Interviewer: How does a nanobody grip a surface where nonpolar side chains lie among charged and polar ones, which give up water reluctantly? Our target is a PEP-CTERM protein-sorting domain-containing protein from Burkholderiales.

The target sequence: MKLTFKQIAAATLFVAAGAAQAASVTINVGGSWNGLTATGSATLSFSADLLGALDTGKIALANYGAAVSNITKDTDGYYVSASAAAPGTAITFDDTTLNVLGVATTGGMTLTAPVVKSVSSGGSLTVTDLSANLTNNTIYATIIGGNGVGTITNFALWNFATLTGGTTIAGPGTYNNSITGLSLTTDGFNKFSQALGLLSLGKAAMQGITDYGTISSTIVATAVPEPSTYALMGLGLIGVAVAKRRRAA

The starting nanobody: QVQLVESGGGMVQPGGSLRLSCAASGFTFSDSNMSWVRRAPGKGPEWVSVITGDGDDTSYADSVEGRFTISRDNAKNTLYLQMNSLKPEDTALYYCARSFGIRPYLPSSYWGQGTQVTVSS

Predicted structure:
Amino acid sequence: MKLTFKQIAAATLFVAAGAAQAASVTINVGGSWNGLTATGSATLSFSADLLGALDTGKIALANYGAAVSNITKDTDGYYVSASAAAPGTAITFDDTTLNVLGVATTGGMTLTAPVVKSVSSGGSLTVTDLSANLTNNTIYATIIGGNGVGTITNFALWNFATLTGGTTIAGPGTYNNSITGLSLTTDGFNKFSQALGLLSLGKAAMQGITDYGTISSTIVATAVPEPSTYALMGLGLIGVAVAKRRRAA
Amino acid sequence: QVQLVESGGGMVQPGGSLRLSCAASGFTFSDSNMSWVRRAPGKGPEWVSVITGDGDDTSYADSVEGRFTISRDNAKNTLYLQMNSLKPEDTALYYCARSFGIRPYLPSSYWGQGTQVTVSS
């Protein structure tokens, strides 16, 4: 590796010097910072307990937006697994420690509940555009719900128990993270229940869930040549030629 | 260790009745939602009925609604299924489960060993 990542970390001055919050930097996916570019994705995988509750309500899952859903049922129509992979849109990290502080994605899933006696009076809920905040262990989302919920952005939907894996971006590489032990916030439970029209048995099924699943994320950091160095070398030769012509006379 | 023991199965003619029992131990029964699940020959598990821990709410599969009644006695740690107007289609191995709703792929620690119900003339 031609560059030392401590030297790249030491050169984070571009963000610390220019930002109102010297402790953090947010970079859109596809952008660059200090000679690195990053892409990312995250996959939400539903727990078996959540899938069982969805089966009780006969709740259908569908892809929403830019996410790619993988939904598997057995021959009797019961859920075996369900996940949604969503492309990353932004990464927030501490510009001193290089720790990832947050990741945002786009797309999600839609849940549709039919009328089922004692379980649900019918409804729908879309959960999309997740944003993980690793400093307060909270997953925010845009939710779009039926039964009067409407659209709520930046909604604190889940808390999480555990974060594992590589969360320090010290150079080129693949950084895999796992968030486990997802639980609904109190307002999250209320909005899920309202949007899906949950009745006494539907609420009881959801209240029995202590773990809603996991979020696995991948960040790929790639070293890029500094385009300004190559451009300056080329423009330097042109600039010398132009300067000579301007002196003539 | 969690134990669920089903009993009360047997052979009965169409139109007959049976009452299944499930004795529970090794967990706080009154805190647990409980289900009956059945496996007919050559088929996967089919949810039959569910009851909340306090017994206040129940639900049934369409195929058994109006014929089966789930109940519980929290003082005796026992779950029941009263099965009336039995049909040959009700022939199955019946399991007591300490899971809520339809979760056929849960670990076997959530299920009893089952009791056989056979409805034939």

Designer: All structures and binding outcomes here are computed predictions, not measurements. Each round alters the parent sequence, the best design so far. Numbering is sequential along each chain, without an antibody scheme.

Interviewer: True or false: tryptophan in place of Thr58, with methionine in place of Pro104, strengthens binding.

Designer: Thr58, in the binder's CDR2 loop, grazes target Ser118 and Leu201; Pro104, in CDR3, rests against target Tyr78. False; predicted binding is essentially unchanged, so the parent sequence stays. Tryptophan remains peripheral and methionine finds no steady partner, suggesting that neither buries useful surface.

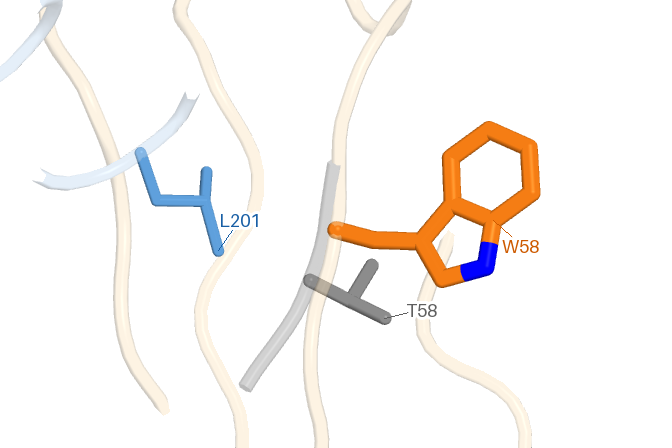
Tryptophan (orange) in place of Thr58 (gray), with target Leu201 (blue). Here and below, any dashes link polar atoms that lie close in one sampled model; only those that persist from model to model count as bonds in the text.

Interviewer: Rate lysine in place of Arg103, with phenylalanine in place of Pro104, as positive, negative or null for affinity.

Designer: The old residues meet target Gly52 and Tyr78, respectively. Negative, the predictions say. No reliable bound arrangement emerges; losing proline's rigidity may contribute, though the previous round tolerates that.

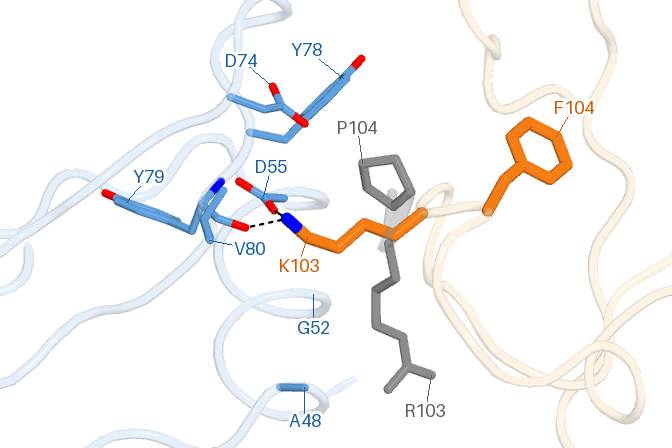
Lysine and phenylalanine at binder positions 103 and 104, with target Gly52 and Tyr78.

Interviewer: True or false: histidine in place of Asp57, with asparagine in place of Phe100, would cost some binding.

Designer: Asp57 hydrogen-bonds to target Ser200 and touches Leu201; Phe100 covers target Thr56, Leu201 and Ala205. True, predicted binding is lost. The variant cannot be placed confidently, but polar asparagine plausibly suits that largely nonpolar patch poorly.

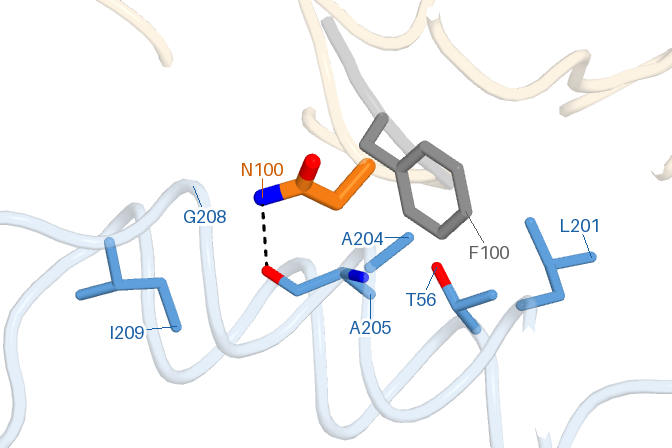
Asparagine in place of Phe100, with target Thr56, Leu201 and Ala205.

Interviewer: With phenylalanine in place of Asp57 and methionine in place of Tyr105, does the binder lose or gain affinity?

Designer: Asp57 has its bond to target Ser200, while Tyr105 hydrogen-bonds to target Asp74 and lies against Val80. It loses much of its predicted affinity. The new contacts are uncertain, but neither replacement can reproduce those hydrogen bonds, which may explain the drop.

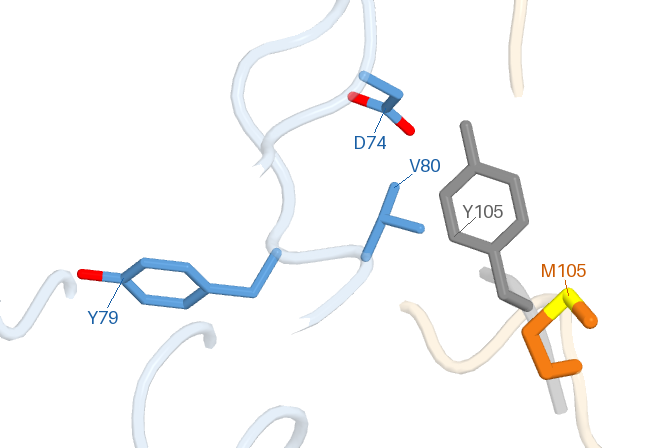
Methionine in place of Tyr105, overlaid on the parent's pose, with target Asp74, Tyr79 and Val80.

Interviewer: Do valine in place of Ile102, lysine in place of Arg103 and leucine in place of Tyr105 hurt binding?

Designer: Ile102 touches target Asp55 and Tyr78, Arg103 meets target Gly52, and Tyr105 holds target Asp74. Yes, they hurt predicted binding. No dependable pose results. The missing tyrosine hydroxyl is one suspect, inseparable here from the other changes.

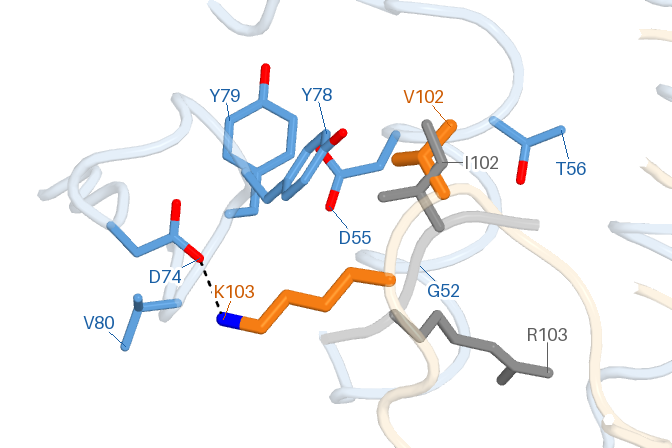
Valine and lysine at binder positions 102 and 103, with target Gly52, Asp55 and Tyr78.

Interviewer: True or false: leucine in place of Asp57, histidine in place of Pro104 and glycine in place of Leu106 strengthen binding.

Designer: Asp57 bonds to target Ser200, Pro104 meets target Tyr78, and Leu106 just brushes target Asp49. False; modelled binding gets weaker. The placement is unclear, though removing proline while adding glycine could loosen CDR3.

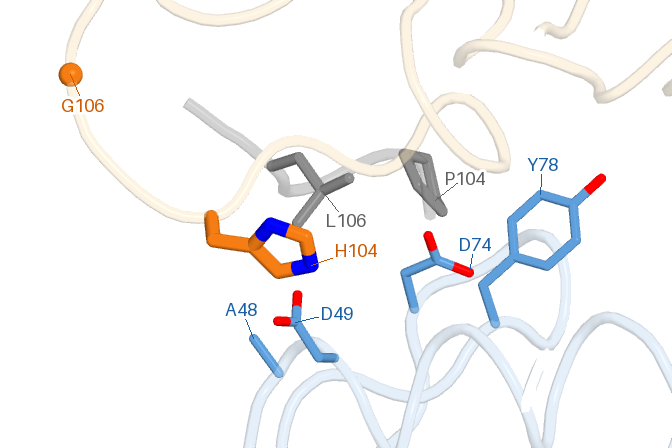
Histidine and glycine at binder positions 104 and 106, overlaid on the parent's pose, with target Asp49 and Tyr78.

Interviewer: How do you rate methionine in place of Phe100, with serine in place of Arg103?

Designer: Phe100 sits on target Thr56, Leu201 and Ala205, and Arg103 on target Gly52. Positive for predicted affinity, so both carry forward. Met100 keeps the leucine and alanine contacts while its backbone hydrogen-bonds to target Thr56. Ser103 makes only glancing contact, and binder Tyr105 gains target Tyr79. Less bulk may let the loop settle better.

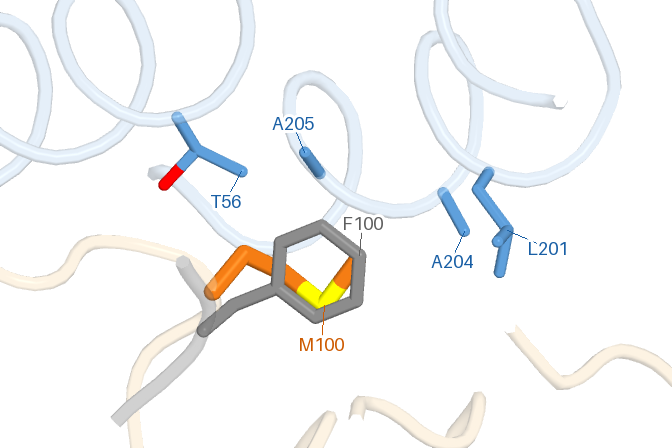
Methionine in place of Phe100, with target Thr56, Leu201 and Ala205.

Interviewer: True or false: phenylalanine in place of Ser59, with isoleucine in place of Met100, would cost some binding.

Designer: Ser59 hardly reaches target Lys117, Ser118 and Leu201; Met100 has the contacts just described. False; the design gains predicted binding and becomes the parent sequence. Phe59 covers target Ser118, Ser200 and Leu201, and Ile100 spans target Leu201, Ala204 and Ala205. In the binder's framework, Trp47 reaches target Leu201 and Asp62 forms a salt bridge with target Lys117. Extra nonpolar burial probably helps offset the hydrogen bonds lost at binder positions 57 and 100.

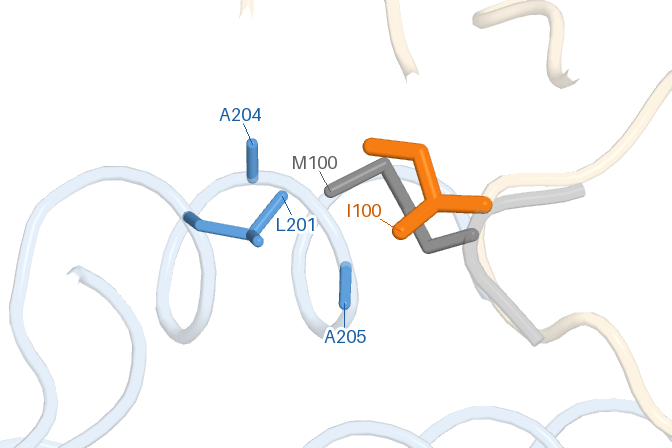
Isoleucine in place of Met100, with target Leu201, Ala204 and Ala205.

Interviewer: Is affinity lost or gained with threonine in place of Ser103, asparagine in place of Tyr105 and phenylalanine in place of Leu106?

Designer: Ser103 skims the surface, Tyr105 engages target Asp74, Tyr78, Tyr79 and Val80, and Leu106 touches target Ala48. Predicted affinity falls sharply. Thr103 still skims, Asn105 only bonds to the backbone of target Tyr79, and Phe106 meets target Gly52 and Asp49, which binder Tyr110 releases. Apparently these contacts cannot replace those the two tyrosines made.

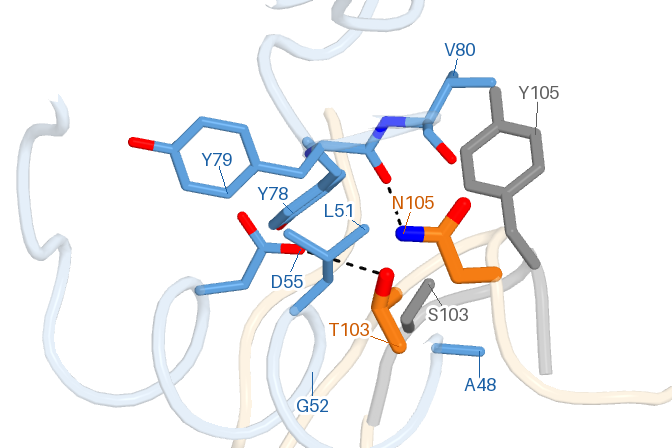
Threonine and asparagine at binder positions 103 and 105, with target Asp55, Tyr78 and Tyr79.

Interviewer: Does tyrosine in place of Ile102, with valine in place of Leu106, hurt binding?

Designer: Ile102 now only grazes target Gly52, Thr56 and Tyr78; Leu106 leans on target Ala48. Yes, it hurts predicted binding badly. Without a trustworthy pose, contacts offer no explanation.

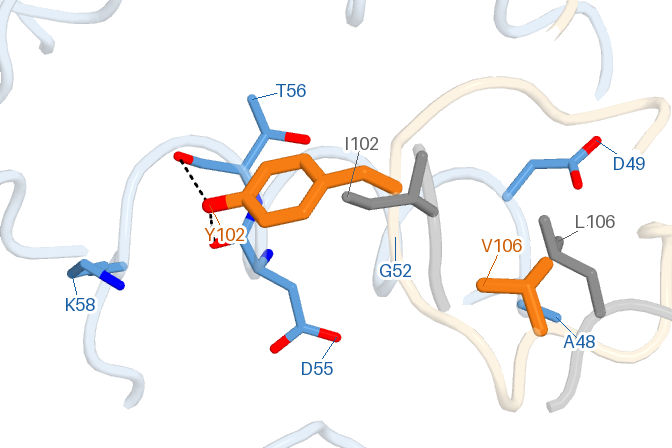
Tyrosine and valine at binder positions 102 and 106, with target Ala48, Gly52 and Thr56.

Interviewer: True or false: aspartate in place of Gly101, with threonine in place of Leu106, strengthens binding.

Designer: Gly101 lightly touches target Gly52, Ala53 and Thr56, and Leu106 meets target Ala48. False; computed binding gets far weaker. Asp101 presses on target Gly52, Thr106 meets target Asp49, and binder Tyr110 again loses its bond to that aspartate. Added negative charge may be unwelcome beside this acidic helix.

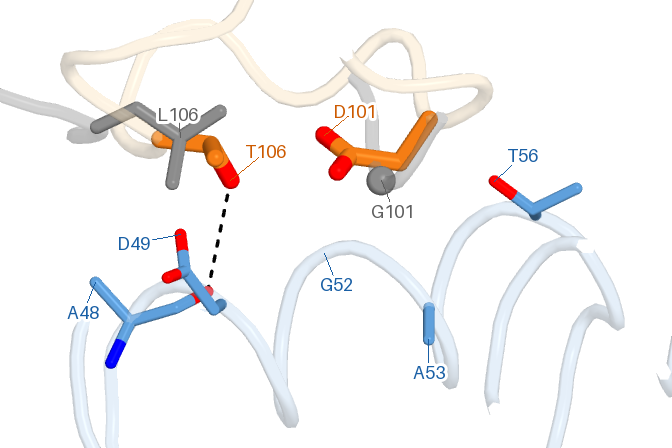
Aspartate and threonine at binder positions 101 and 106, with target Asp49 and Gly52.

Interviewer: Rate serine in place of Phe59, arginine in place of Ser103 and aspartate in place of Tyr105.

Designer: Phe59 covers the patch around target Leu201, Ser103 touches little, and Tyr105 bonds to target Asp74. Negative, by prediction. The pose shifts, and Arg103 forms a salt bridge with target Asp55, but Ser59 scarcely makes contact, Asp105 has no stable partner, and binder Asp62 loses target Lys117. The new bridge seems insufficient compensation.

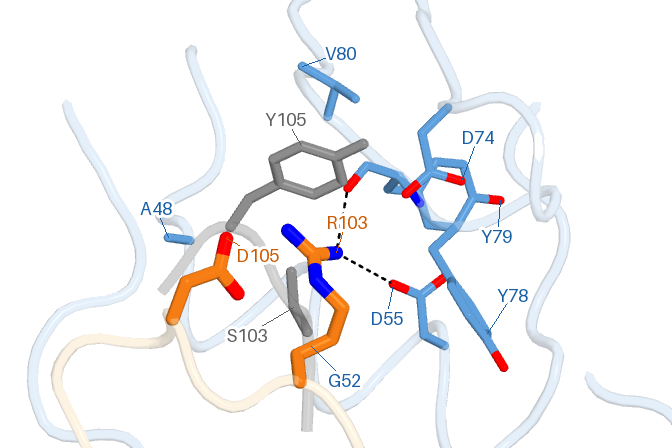
Arginine and aspartate at binder positions 103 and 105, with target Asp55, Asp74 and Tyr78.

Interviewer: True or false: tyrosine in place of Asn33, with tryptophan in place of Tyr105, would cost some binding.

Designer: Asn33, in CDR1, hydrogen-bonds to the backbone of target Ala204, and Tyr105 to target Asp74. True, much predicted binding is lost. No convincing arrangement appears; either larger side chain might crowd its site and forfeit a bond.

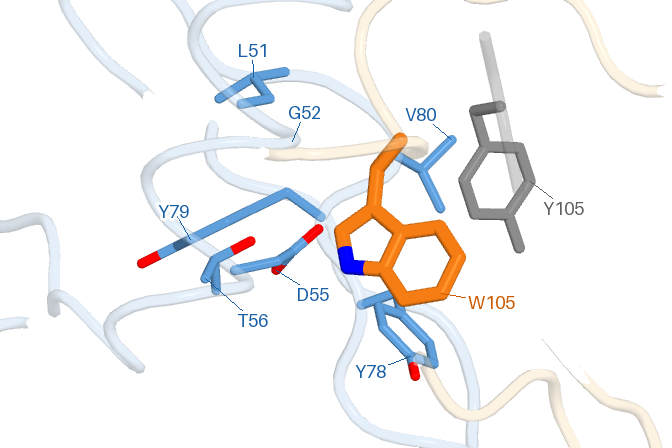
Tryptophan in place of Tyr105, overlaid on the parent's pose, with target Tyr78, Tyr79 and Val80.

Interviewer: With phenylalanine in place of Ser99 and tyrosine in place of Ile102, does affinity fall or rise?

Designer: Ser99 has no lasting contact, and Ile102 brushes target Gly52, Thr56 and Tyr78. Predicted affinity rises, and both changes are kept. Phe99 covers target Leu201, Ala204 and Ala205, while binder Ile100 moves to target Asp49. Tyr102 lies against target Asp55 and Thr56, its backbone bonding to target Gly52 and Thr56. The same tyrosine appears in an earlier losing pair, so its company seems to matter.

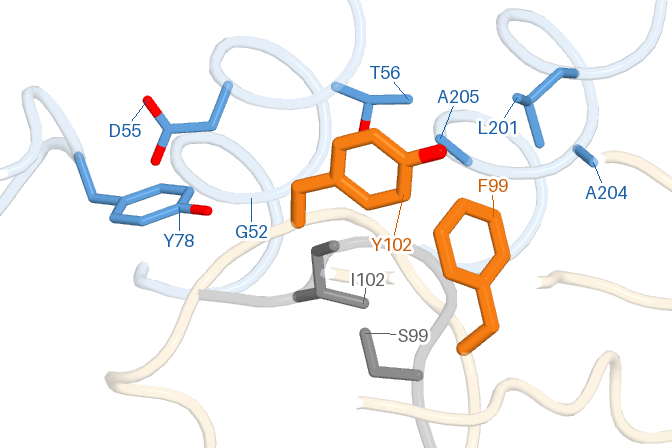
Phenylalanine and tyrosine at binder positions 99 and 102, with target Thr56, Leu201 and Ala205.

Interviewer: Does isoleucine in place of Tyr102, with valine in place of Tyr105, hurt binding?

Designer: Tyr102 holds target Gly52, Asp55 and Thr56; Tyr105 holds target Asp74, Tyr79 and Val80. Yes, modelled binding suffers. Ile102 touches target Tyr78, and Val105 finds target Ala48, Leu51 and Val80. That packing probably fails to repay the hydrogen bonds lost at both positions.

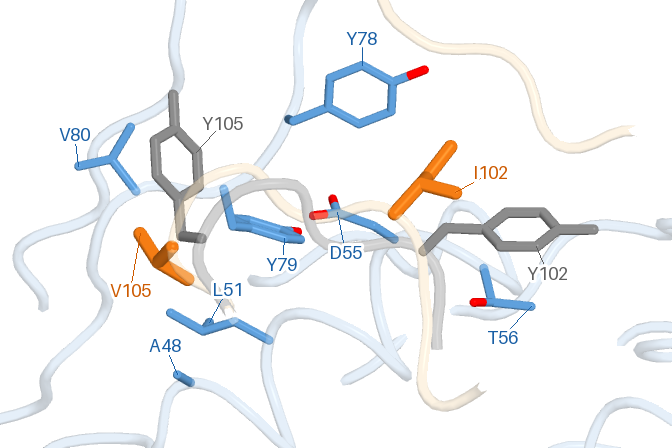
Isoleucine and valine at binder positions 102 and 105, with target Leu51, Tyr78 and Val80.

Interviewer: True or false: serine in place of Asp54, lysine in place of Tyr102 and valine in place of Leu106 strengthen binding.

Designer: Asp54 has no steady partner, Tyr102 grips the helix around target Thr56, and Leu106 meets target Ala48. True, predicted binding improves, and all three stay. Ser54 remains unengaged, Lys102 preserves both backbone bonds, and Val106 meets target Asp49. A more positive binder may suit this acidic site, although the lysine shows no salt bridge and no change is isolated.

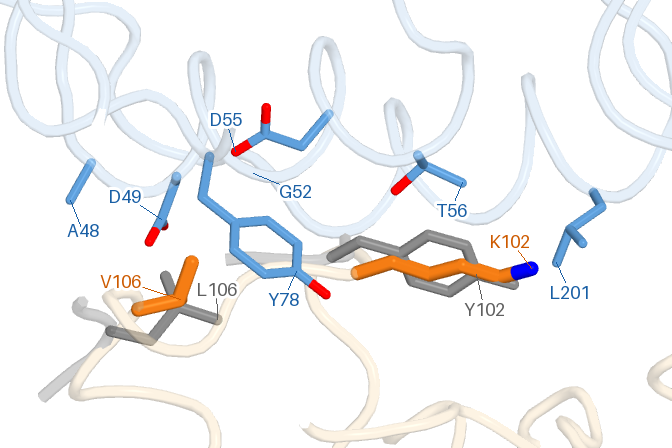
Lysine and valine at binder positions 102 and 106, with target Asp49, Gly52 and Thr56.

Interviewer: Which design is best overall?

Designer: That last one, predicted to bind far better than the start, with a confidently modelled interface. It carries Ser54, Phe59, Phe99, Ile100, Lys102, Ser103 and Val106.

Its sequence: QVQLVESGGGMVQPGGSLRLSCAASGFTFSDSNMSWVRRAPGKGPEWVSVITGSGDDTFYADSVEGRFTISRDNAKNTLYLQMNSLKPEDTALYYCARFIGKSPYVPSSYWGQGTQVTVSS

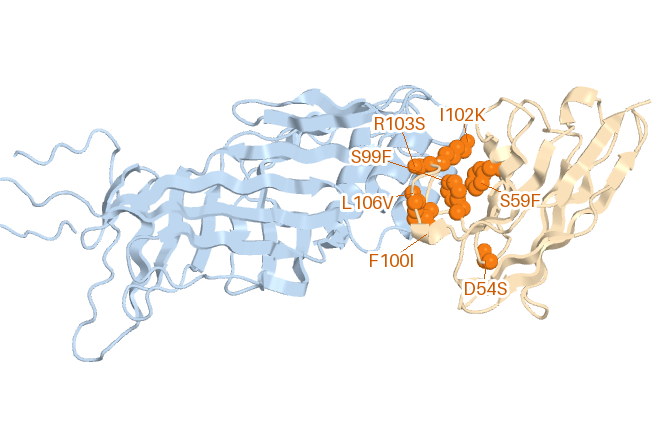
The final complex, with the target pale blue, the binder pale orange and side chains differing from the start as orange spheres.

Interviewer: What does this target want from a binder?

Designer: The predictions favor nonpolar cover around target Leu201, Ala204 and Ala205, supplied by binder Val50, Phe59 and Phe99. Polar contacts border that patch: binder Asn33 bonds to the target backbone, and acidic Asp62 and Glu65 pair with target Lys117.

Along the acidic helix, they favor backbone hydrogen bonds from binder position 102, a small serine at 103, and aliphatic side chains at 100 and 106. Binder Trp47 and Pro104 rest on target Tyr78, while Tyr105 offers both a ring for packing and a hydrogen bond to target Asp74.

They disfavor every variant replacing binder Tyr105, as well as those with asparagine at 100 or aspartate at 101. Since the changes always come in groups, each preference remains an inference.